The starting design is a nanobody modelled against a DUF7716 domain-containing protein from Actinomycetes.

Target: MLNTGQAGNTTLADIVTLALGLDTGSDEVRDGFPCIYSRLDPETLEGTLECMLERYPVVVDDREVYPEPVVEGGHGLIYYGQQFIDVIDAARSQLDGESVEPFIQALNHYRDNDDFMDF

Starting nanobody: QVQLQESGGGLVQAGGSLRLSCAASGSRFRIRKMGWYRQAPGKEREFVAAIFRKGKTDYADSVKGRFTISRDNAKNTVYLQMNSLKPEDTAVYYCAVYLLPGSDVPYWGQGTQVTVSS

Backbone model:
């Protein structure tokens, strides 16, 4: 079960590991995965990034409005849940292992290029 | 929150050049993607060009080779150098900025008119 608004720290590596335990090719997982937020805005994502999982923003007057815990904590959006799952799924189809680092590379590639990484 | 200041539009003869600028302010987070769209009277807004924070660019086929997009990350400013302008380039040009490249809801500028006379 995915946690939102978790009181303790959740790292990006932990979220990747959680996603690898799911059927990332299914619409149910893709459509149900929460967005990833953080108080930090690094140039390059690392597995140690402290994150918060929360529901999708709602669109009000052509603007995204973040969930109240995200706003109150000063968090910004790091990844939409569907895109996160799509990146994991695309990378997963090319890899034989469950090491987190190649998936972090794929996530950075997507943020920088708006396309999936080839391994 | 994010505020956009566009400039550089105007009237130019076919074959001429213009340079558009759009400066973004008020963002607490890095702007990952910036771009330009245009809308001619009676037509839908169409993609022109986009640039990612680390320099990847995309262009519509109709402008490729004639337009160049660039950005200055220190100034949060995106530029569109438009060369070899044609009358069909006449439109209102809109700056669009995205905090993440996958967002469908950019911050839009107010638009700047570009008119290319024959």

Numbering is sequential along each chain. In CDR1, Phe29 rests on target Asp41, His75 and Gly76, and Arg30 forms salt bridges with target Asp41 and Glu43. CDR2 covers the target's largely acidic stretch from Asp112 to Asp115. In CDR3, Leu100 lies against target Leu77, Ile78 and Tyr80.

All structures and binding outcomes here are computed, not measured. Each round mutates the working design, initially this nanobody, and only predicted improvements carry forward.

## Round 1

Problem: How does S103Y+V105K compare with the working design?

Solution: Its predicted affinity falls short. Lys105 gains a salt bridge with target Asp62, but Tyr103 gives up serine's hydrogen bond and packing with target Tyr80, perhaps because the ring fits poorly.

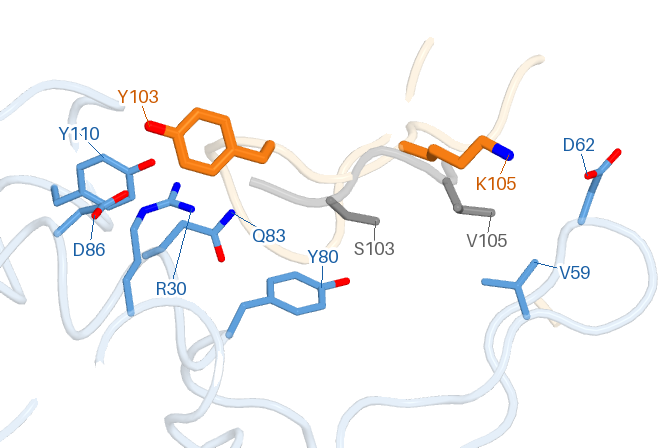
S103Y+V105K near target Asp62, Tyr80 and Gln83, with old side chains gray, new ones orange and target residues blue. Each close-up shows one of several predicted models, with close polar atoms joined by dashes; the text counts only contacts that most of the models share.

## Round 2

Problem: Any binding penalty from F29Y+F52Y?

Solution: Yes, a large predicted one. Each mutation adds a hydroxyl to a ring that packs on the target, but no reliable pose emerges to show which is responsible.

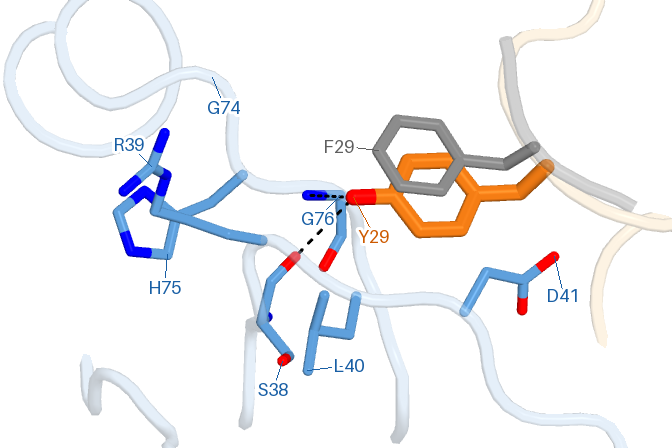
F29Y near target Asp41, His75 and Gly76.

## Round 3

Problem: Is K54Y+L100M affinity-enhancing, affinity-reducing or neutral?

Solution: Strongly affinity-reducing, by prediction. It replaces Lys54, which pairs with target Asp112, and the hydrophobic contact Leu100. The model cannot place this variant confidently, leaving the cause open.

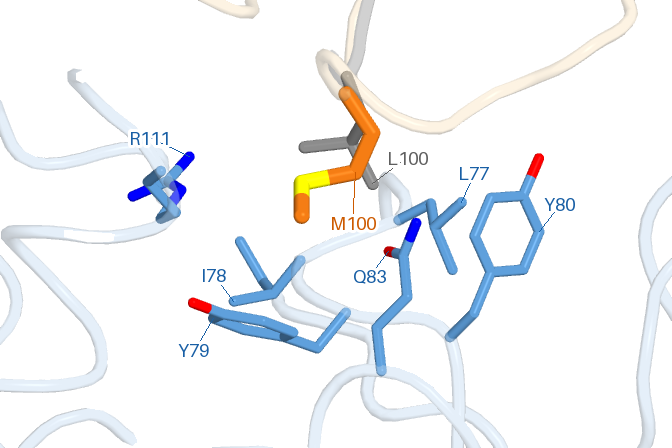
L100M near target Leu77, Ile78 and Tyr80.

## Round 4

Problem: Does F29W+G102R make a better or worse binder?

Solution: A worse one, as modelled. Trp29 adds contact with target Arg39, and Arg102 trades glycine's backbone hydrogen bond to target Gln83 for a salt bridge with target Asp114. These added contacts do not explain the decline.

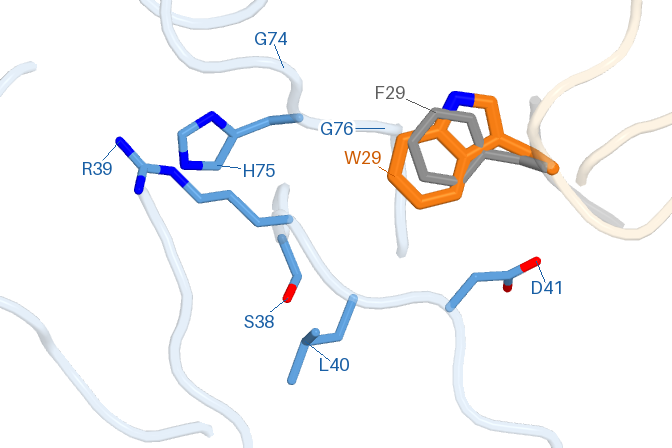
F29W near target Arg39, Asp41 and His75.

## Round 5

Problem: Is F52W+V105D a poorer binder?

Solution: No, it is predicted to be about equivalent. Trp52 keeps target Asn113 and Asp114 but loses Asp112, while Asp105 leaves target Asp62. Ser103's hydrogen bond also disappears; new Phe29 packing on target Leu40 and Ile78 may compensate.

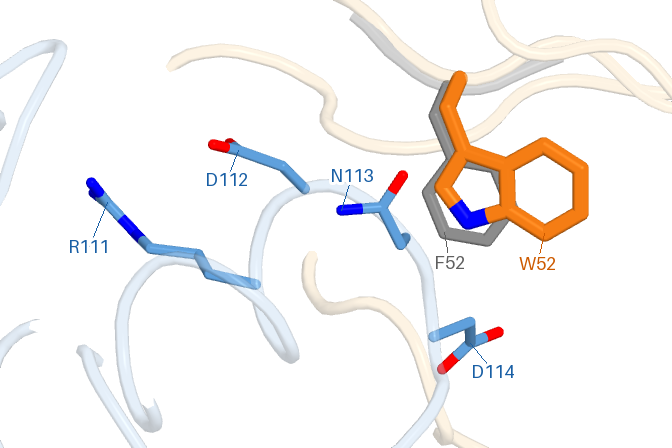
F52W near target Asp112, Asn113 and Asp114.

## Round 6

Problem: How does Y98K+D104P compare with the working design?

Solution: It comes out ahead in predicted affinity, and both mutations carry forward. Position 98 makes no steady target contact before or after. Asp104 makes none either, whereas Pro104 packs on target Glu64 and Tyr80. Proline may stiffen CDR3 and removes a negative charge near an acidic surface, though Lys98 could also contribute.

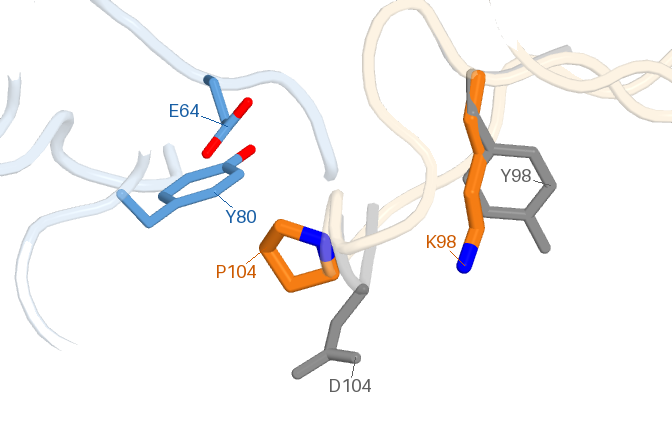
Y98K+D104P with target Glu64 and Tyr80.

## Round 7

Problem: Does R30K+L100R carry a binding penalty?

Solution: Yes, a predicted penalty. Lys30 keeps its backbone-related hydrogen bonds but loses the salt bridges to target Asp41 and Glu43. Arg100 pairs with target Asp41, yet abandons target Ile78 and Tyr80 and approaches the like-charged target Arg111.

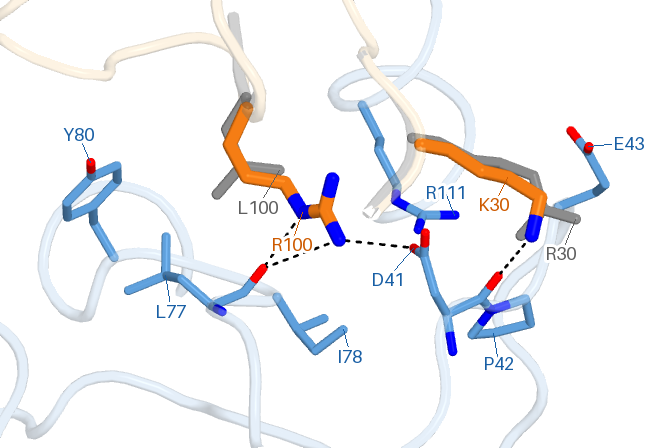
R30K+L100R near target Asp41, Glu43 and Arg111.

## Round 8

Problem: How would you classify the effect of R32H+F52I on affinity?

Solution: Neutral, by prediction. In CDR1, His32 exchanges arginine's salt bridge with target Asp41 for hydrogen bonds to target Asp114 and the Arg111 backbone. Ile52 retains only target Asn113. Gains and losses seem to balance.

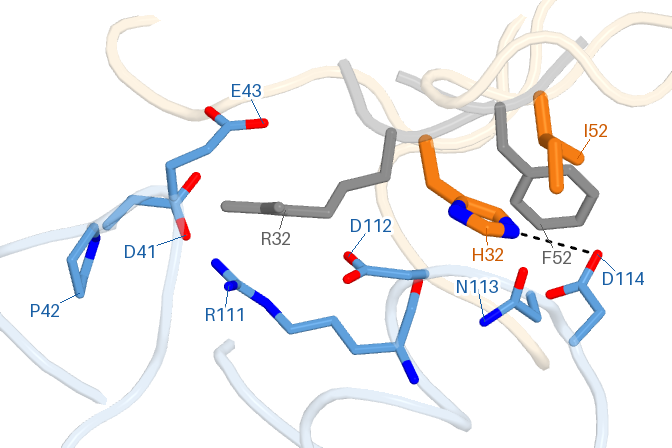
R32H+F52I near target Asp41, Arg111 and Asp114.

## Round 9

Problem: Does R32I+R53Q improve or weaken the binder?

Solution: Neither; predicted binding stays comparable. Salt bridges from these positions to target Asp41 and Glu43 vanish. Ile32 still packs on target Arg111, now without charge repulsion, which may offset the loss.

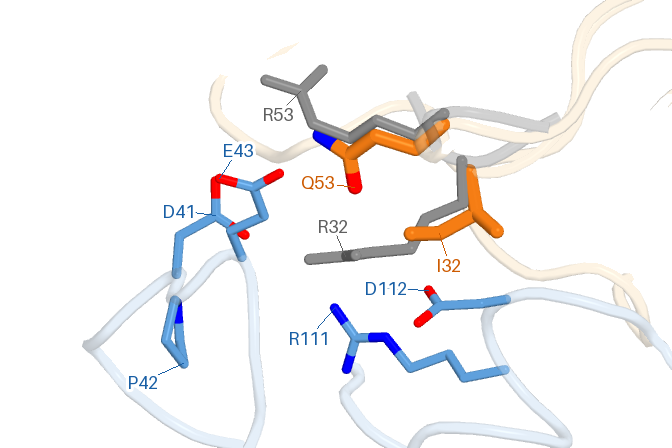
R32I+R53Q near target Asp41, Glu43 and Arg111.

## Round 10

Problem: Is G102L+S103D a poorer binder?

Solution: Yes, far poorer in the prediction, with no dependable pose. Leucine might crowd a CDR3 position that only grazes target Tyr80 and Gln83, or aspartate might suit target Tyr80 less well than Ser103's hydroxyl does.

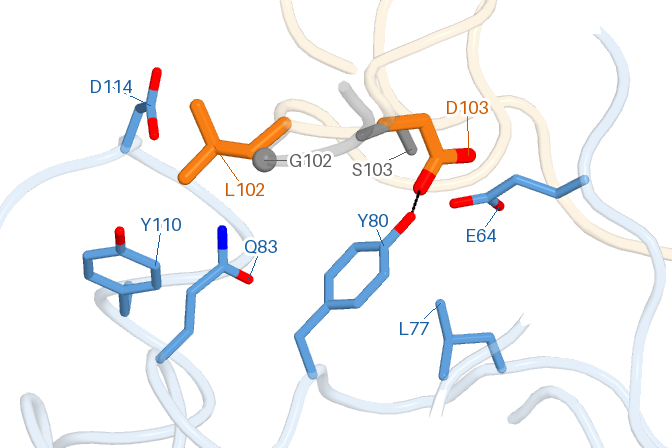
G102L+S103D near target Glu64, Tyr80 and Gln83.

## Round 11

Problem: How does R28T+L100R measure up to the working design?

Solution: Its predicted affinity falls far short. It replaces Arg28, which hydrogen-bonds to the target's Gly74 backbone, and again puts charge at the hydrophobic Leu100 site. The pose is too uncertain to show new contacts.

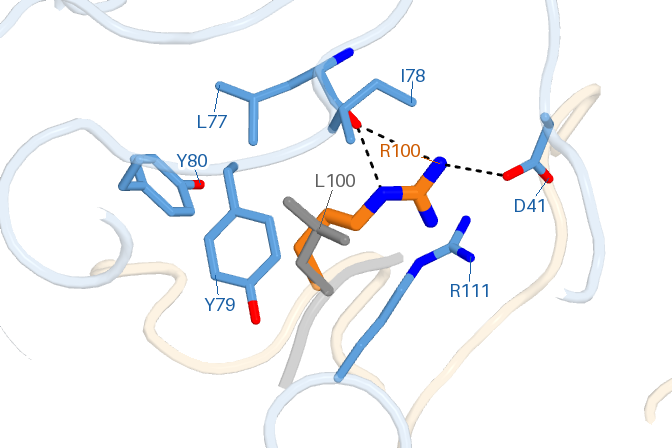
L100R near target Leu77, Ile78 and Arg111.

## Round 12

Problem: Any binding penalty from F52V+L100Y?

Solution: Yes, a heavy one is predicted. Val52 touches only target Asp112, losing Asn113 and Asp114. Tyr100 keeps only target Leu77, suggesting that a ring fits this patch less well than leucine.

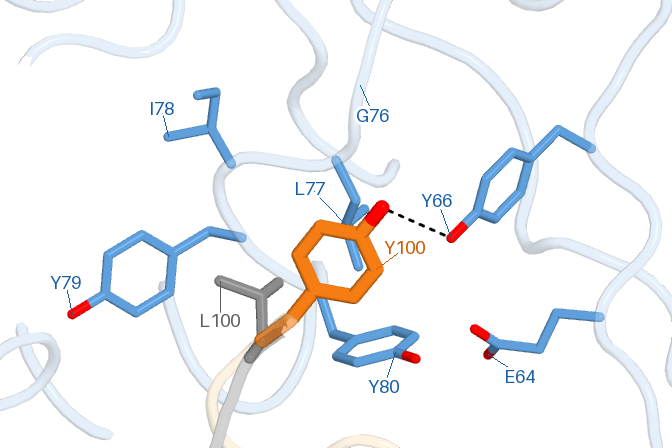
L100Y near target Leu77, Ile78 and Tyr80.

## Round 13

Problem: Is F52V+K54S affinity-enhancing, affinity-reducing or neutral?

Solution: It is predicted to enhance affinity, and both mutations carry forward. Val52 packs on target Asp112 and Asn113. Ser54 gives up lysine's salt bridge but hydrogen-bonds to target Asn113 and the Asp112 backbone, including a backbone-to-backbone bond. Smaller side chains may let CDR2 settle closer. Valine's success here also points toward Tyr100 as round 12's liability.

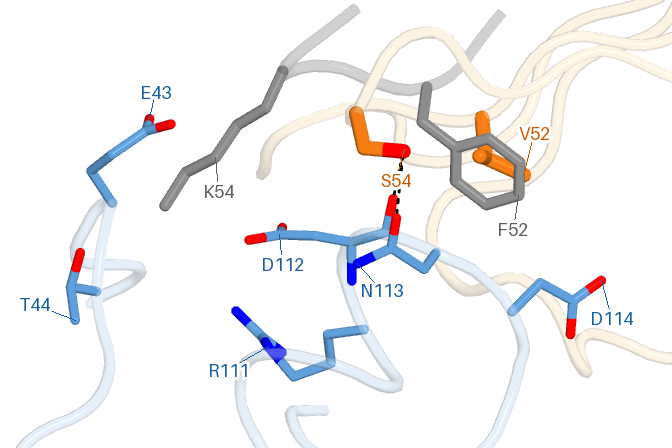
F52V+K54S near target Asp112 and Asn113.

## Round 14

Problem: Does R53S+S103I make a better or worse binder?

Solution: A much worse one, as computed. Ser53 loses the salt bridge to target Glu43, and Ile103 swaps a hydrogen bond to target Tyr80 for packing on it and target Leu77. Round 9 tolerates losing that bridge, so Ile103 seems the likelier cause.

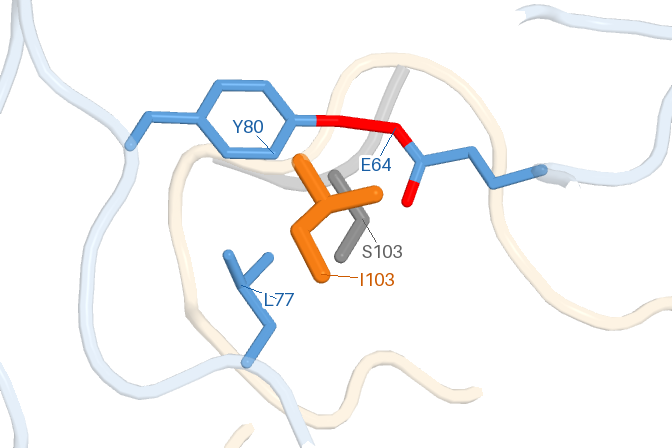
S103I near target Glu64, Leu77 and Tyr80.

## Round 15

Problem: Is R28S+L100V a poorer binder?

Solution: Yes, it is expected to be far poorer. Ser28 loses the hydrogen bond to target Gly74, and Val100 no longer touches target Ile78. Both side chains may simply be too short.

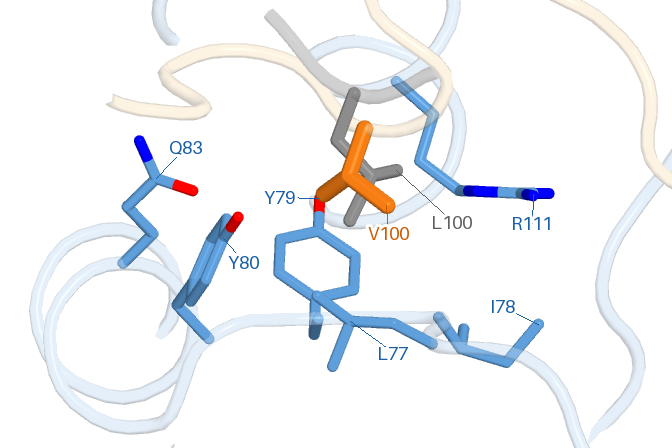
L100V near target Leu77, Ile78 and Tyr80.

## Round 16

Problem: How does V52I+S54L compare with the working design?

Solution: It trails far behind in predicted affinity. Ile52 loses target Asp112, and Leu54 packs there without any of serine's hydrogen bonds. Lys56 also loses its bonds to target Asn113 and Asp115, suggesting that the added bulk displaces CDR2.

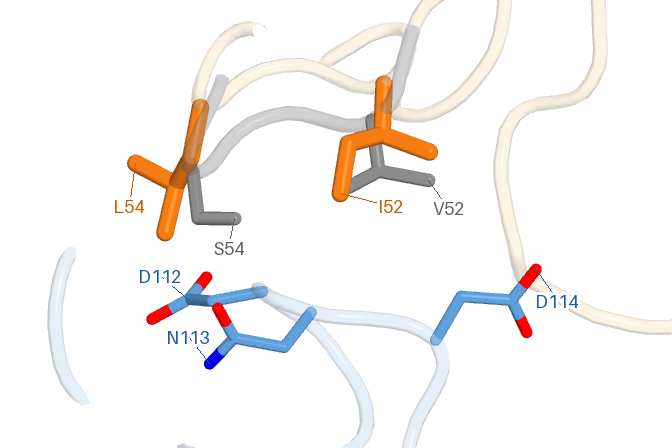
V52I+S54L near target Asp112, Asn113 and Asp114.

## Round 17

Problem: Does R32D+K33Y carry a binding penalty?

Solution: Yes, the prediction shows one. Asp32 loses salt bridges to target Asp41 and Asp112 and sits near the like-charged target Asp114, while Tyr33 drops lysine's bridge to that residue. Stripping positive charge from this acidic surface plausibly hurts.

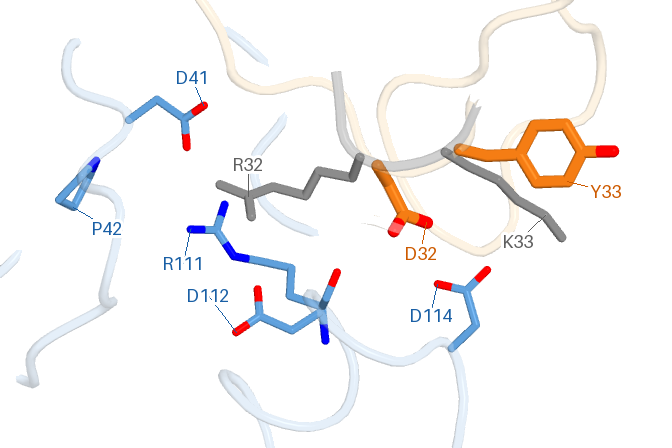
R32D+K33Y near target Asp41, Asp112 and Asp114.

## Round 18

Problem: How would you classify the effect of F29I+K56E on affinity?

Solution: Sharply affinity-reducing, as modelled. Ile29 loses the ring's packing on target Leu40, Asp41 and Gly76. Glu56 reverses the charge that pairs with target Asp115 and only grazes target Asn113. Either change could be responsible.

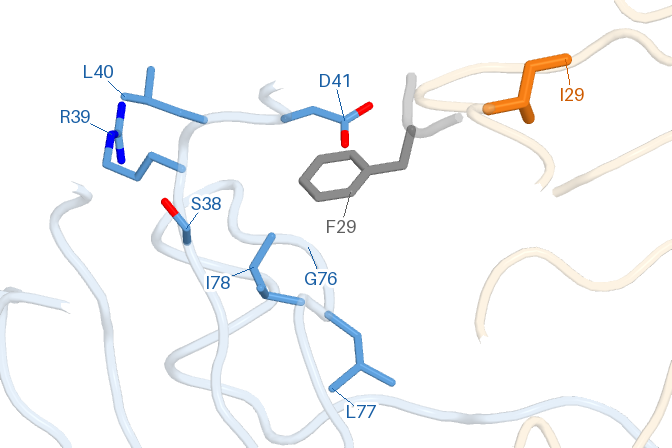
F29I near target Leu40, Asp41 and Gly76.

## What the predictions favor

The best design carries F52V+K54S+Y98K+D104P and is predicted to bind far better than the start, with a confidently modelled interface.

Final nanobody: QVQLQESGGGLVQAGGSLRLSCAASGSRFRIRKMGWYRQAPGKEREFVAAIVRSGKTDYADSVKGRFTISRDNAKNTVYLQMNSLKPEDTAVYYCAVKLLPGSPVPYWGQGTQVTVSS

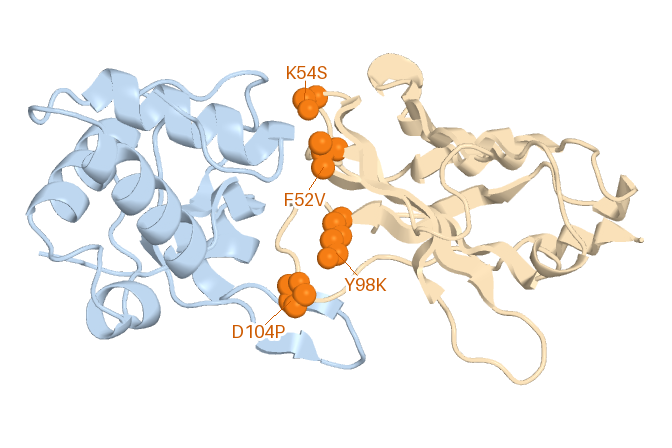
The final complex, with the target pale blue, the nanobody pale orange and side chains differing from the start as orange spheres.

Because mutations come in pairs, single-position preferences are inferences. The predictions favor keeping Phe29 against target Leu40, Asp41 and Gly76, and Leu100 against target Leu77, Ile78 and Tyr80. Every variant replacing either fares worse, as does every variant replacing Arg28, Gly102 or Ser103.

They favor positive side chains facing the target's acids: Arg30 at target Asp41 and Glu43, Lys33 at target Asp114, and Lys56 at target Asp115. Arg32 and Arg53 appear more negotiable. Against target Asp112 and Asn113, they favor compact Val52 with a small hydrogen-bonding Ser54, and against target Glu64 and Tyr80, Pro104, introduced together with Lys98.

The changes to avoid are negative charge at nanobody positions 32 and 56, bulk at 54, 102 and 103, and any change in size or charge at the hydrophobic contacts 29 and 100.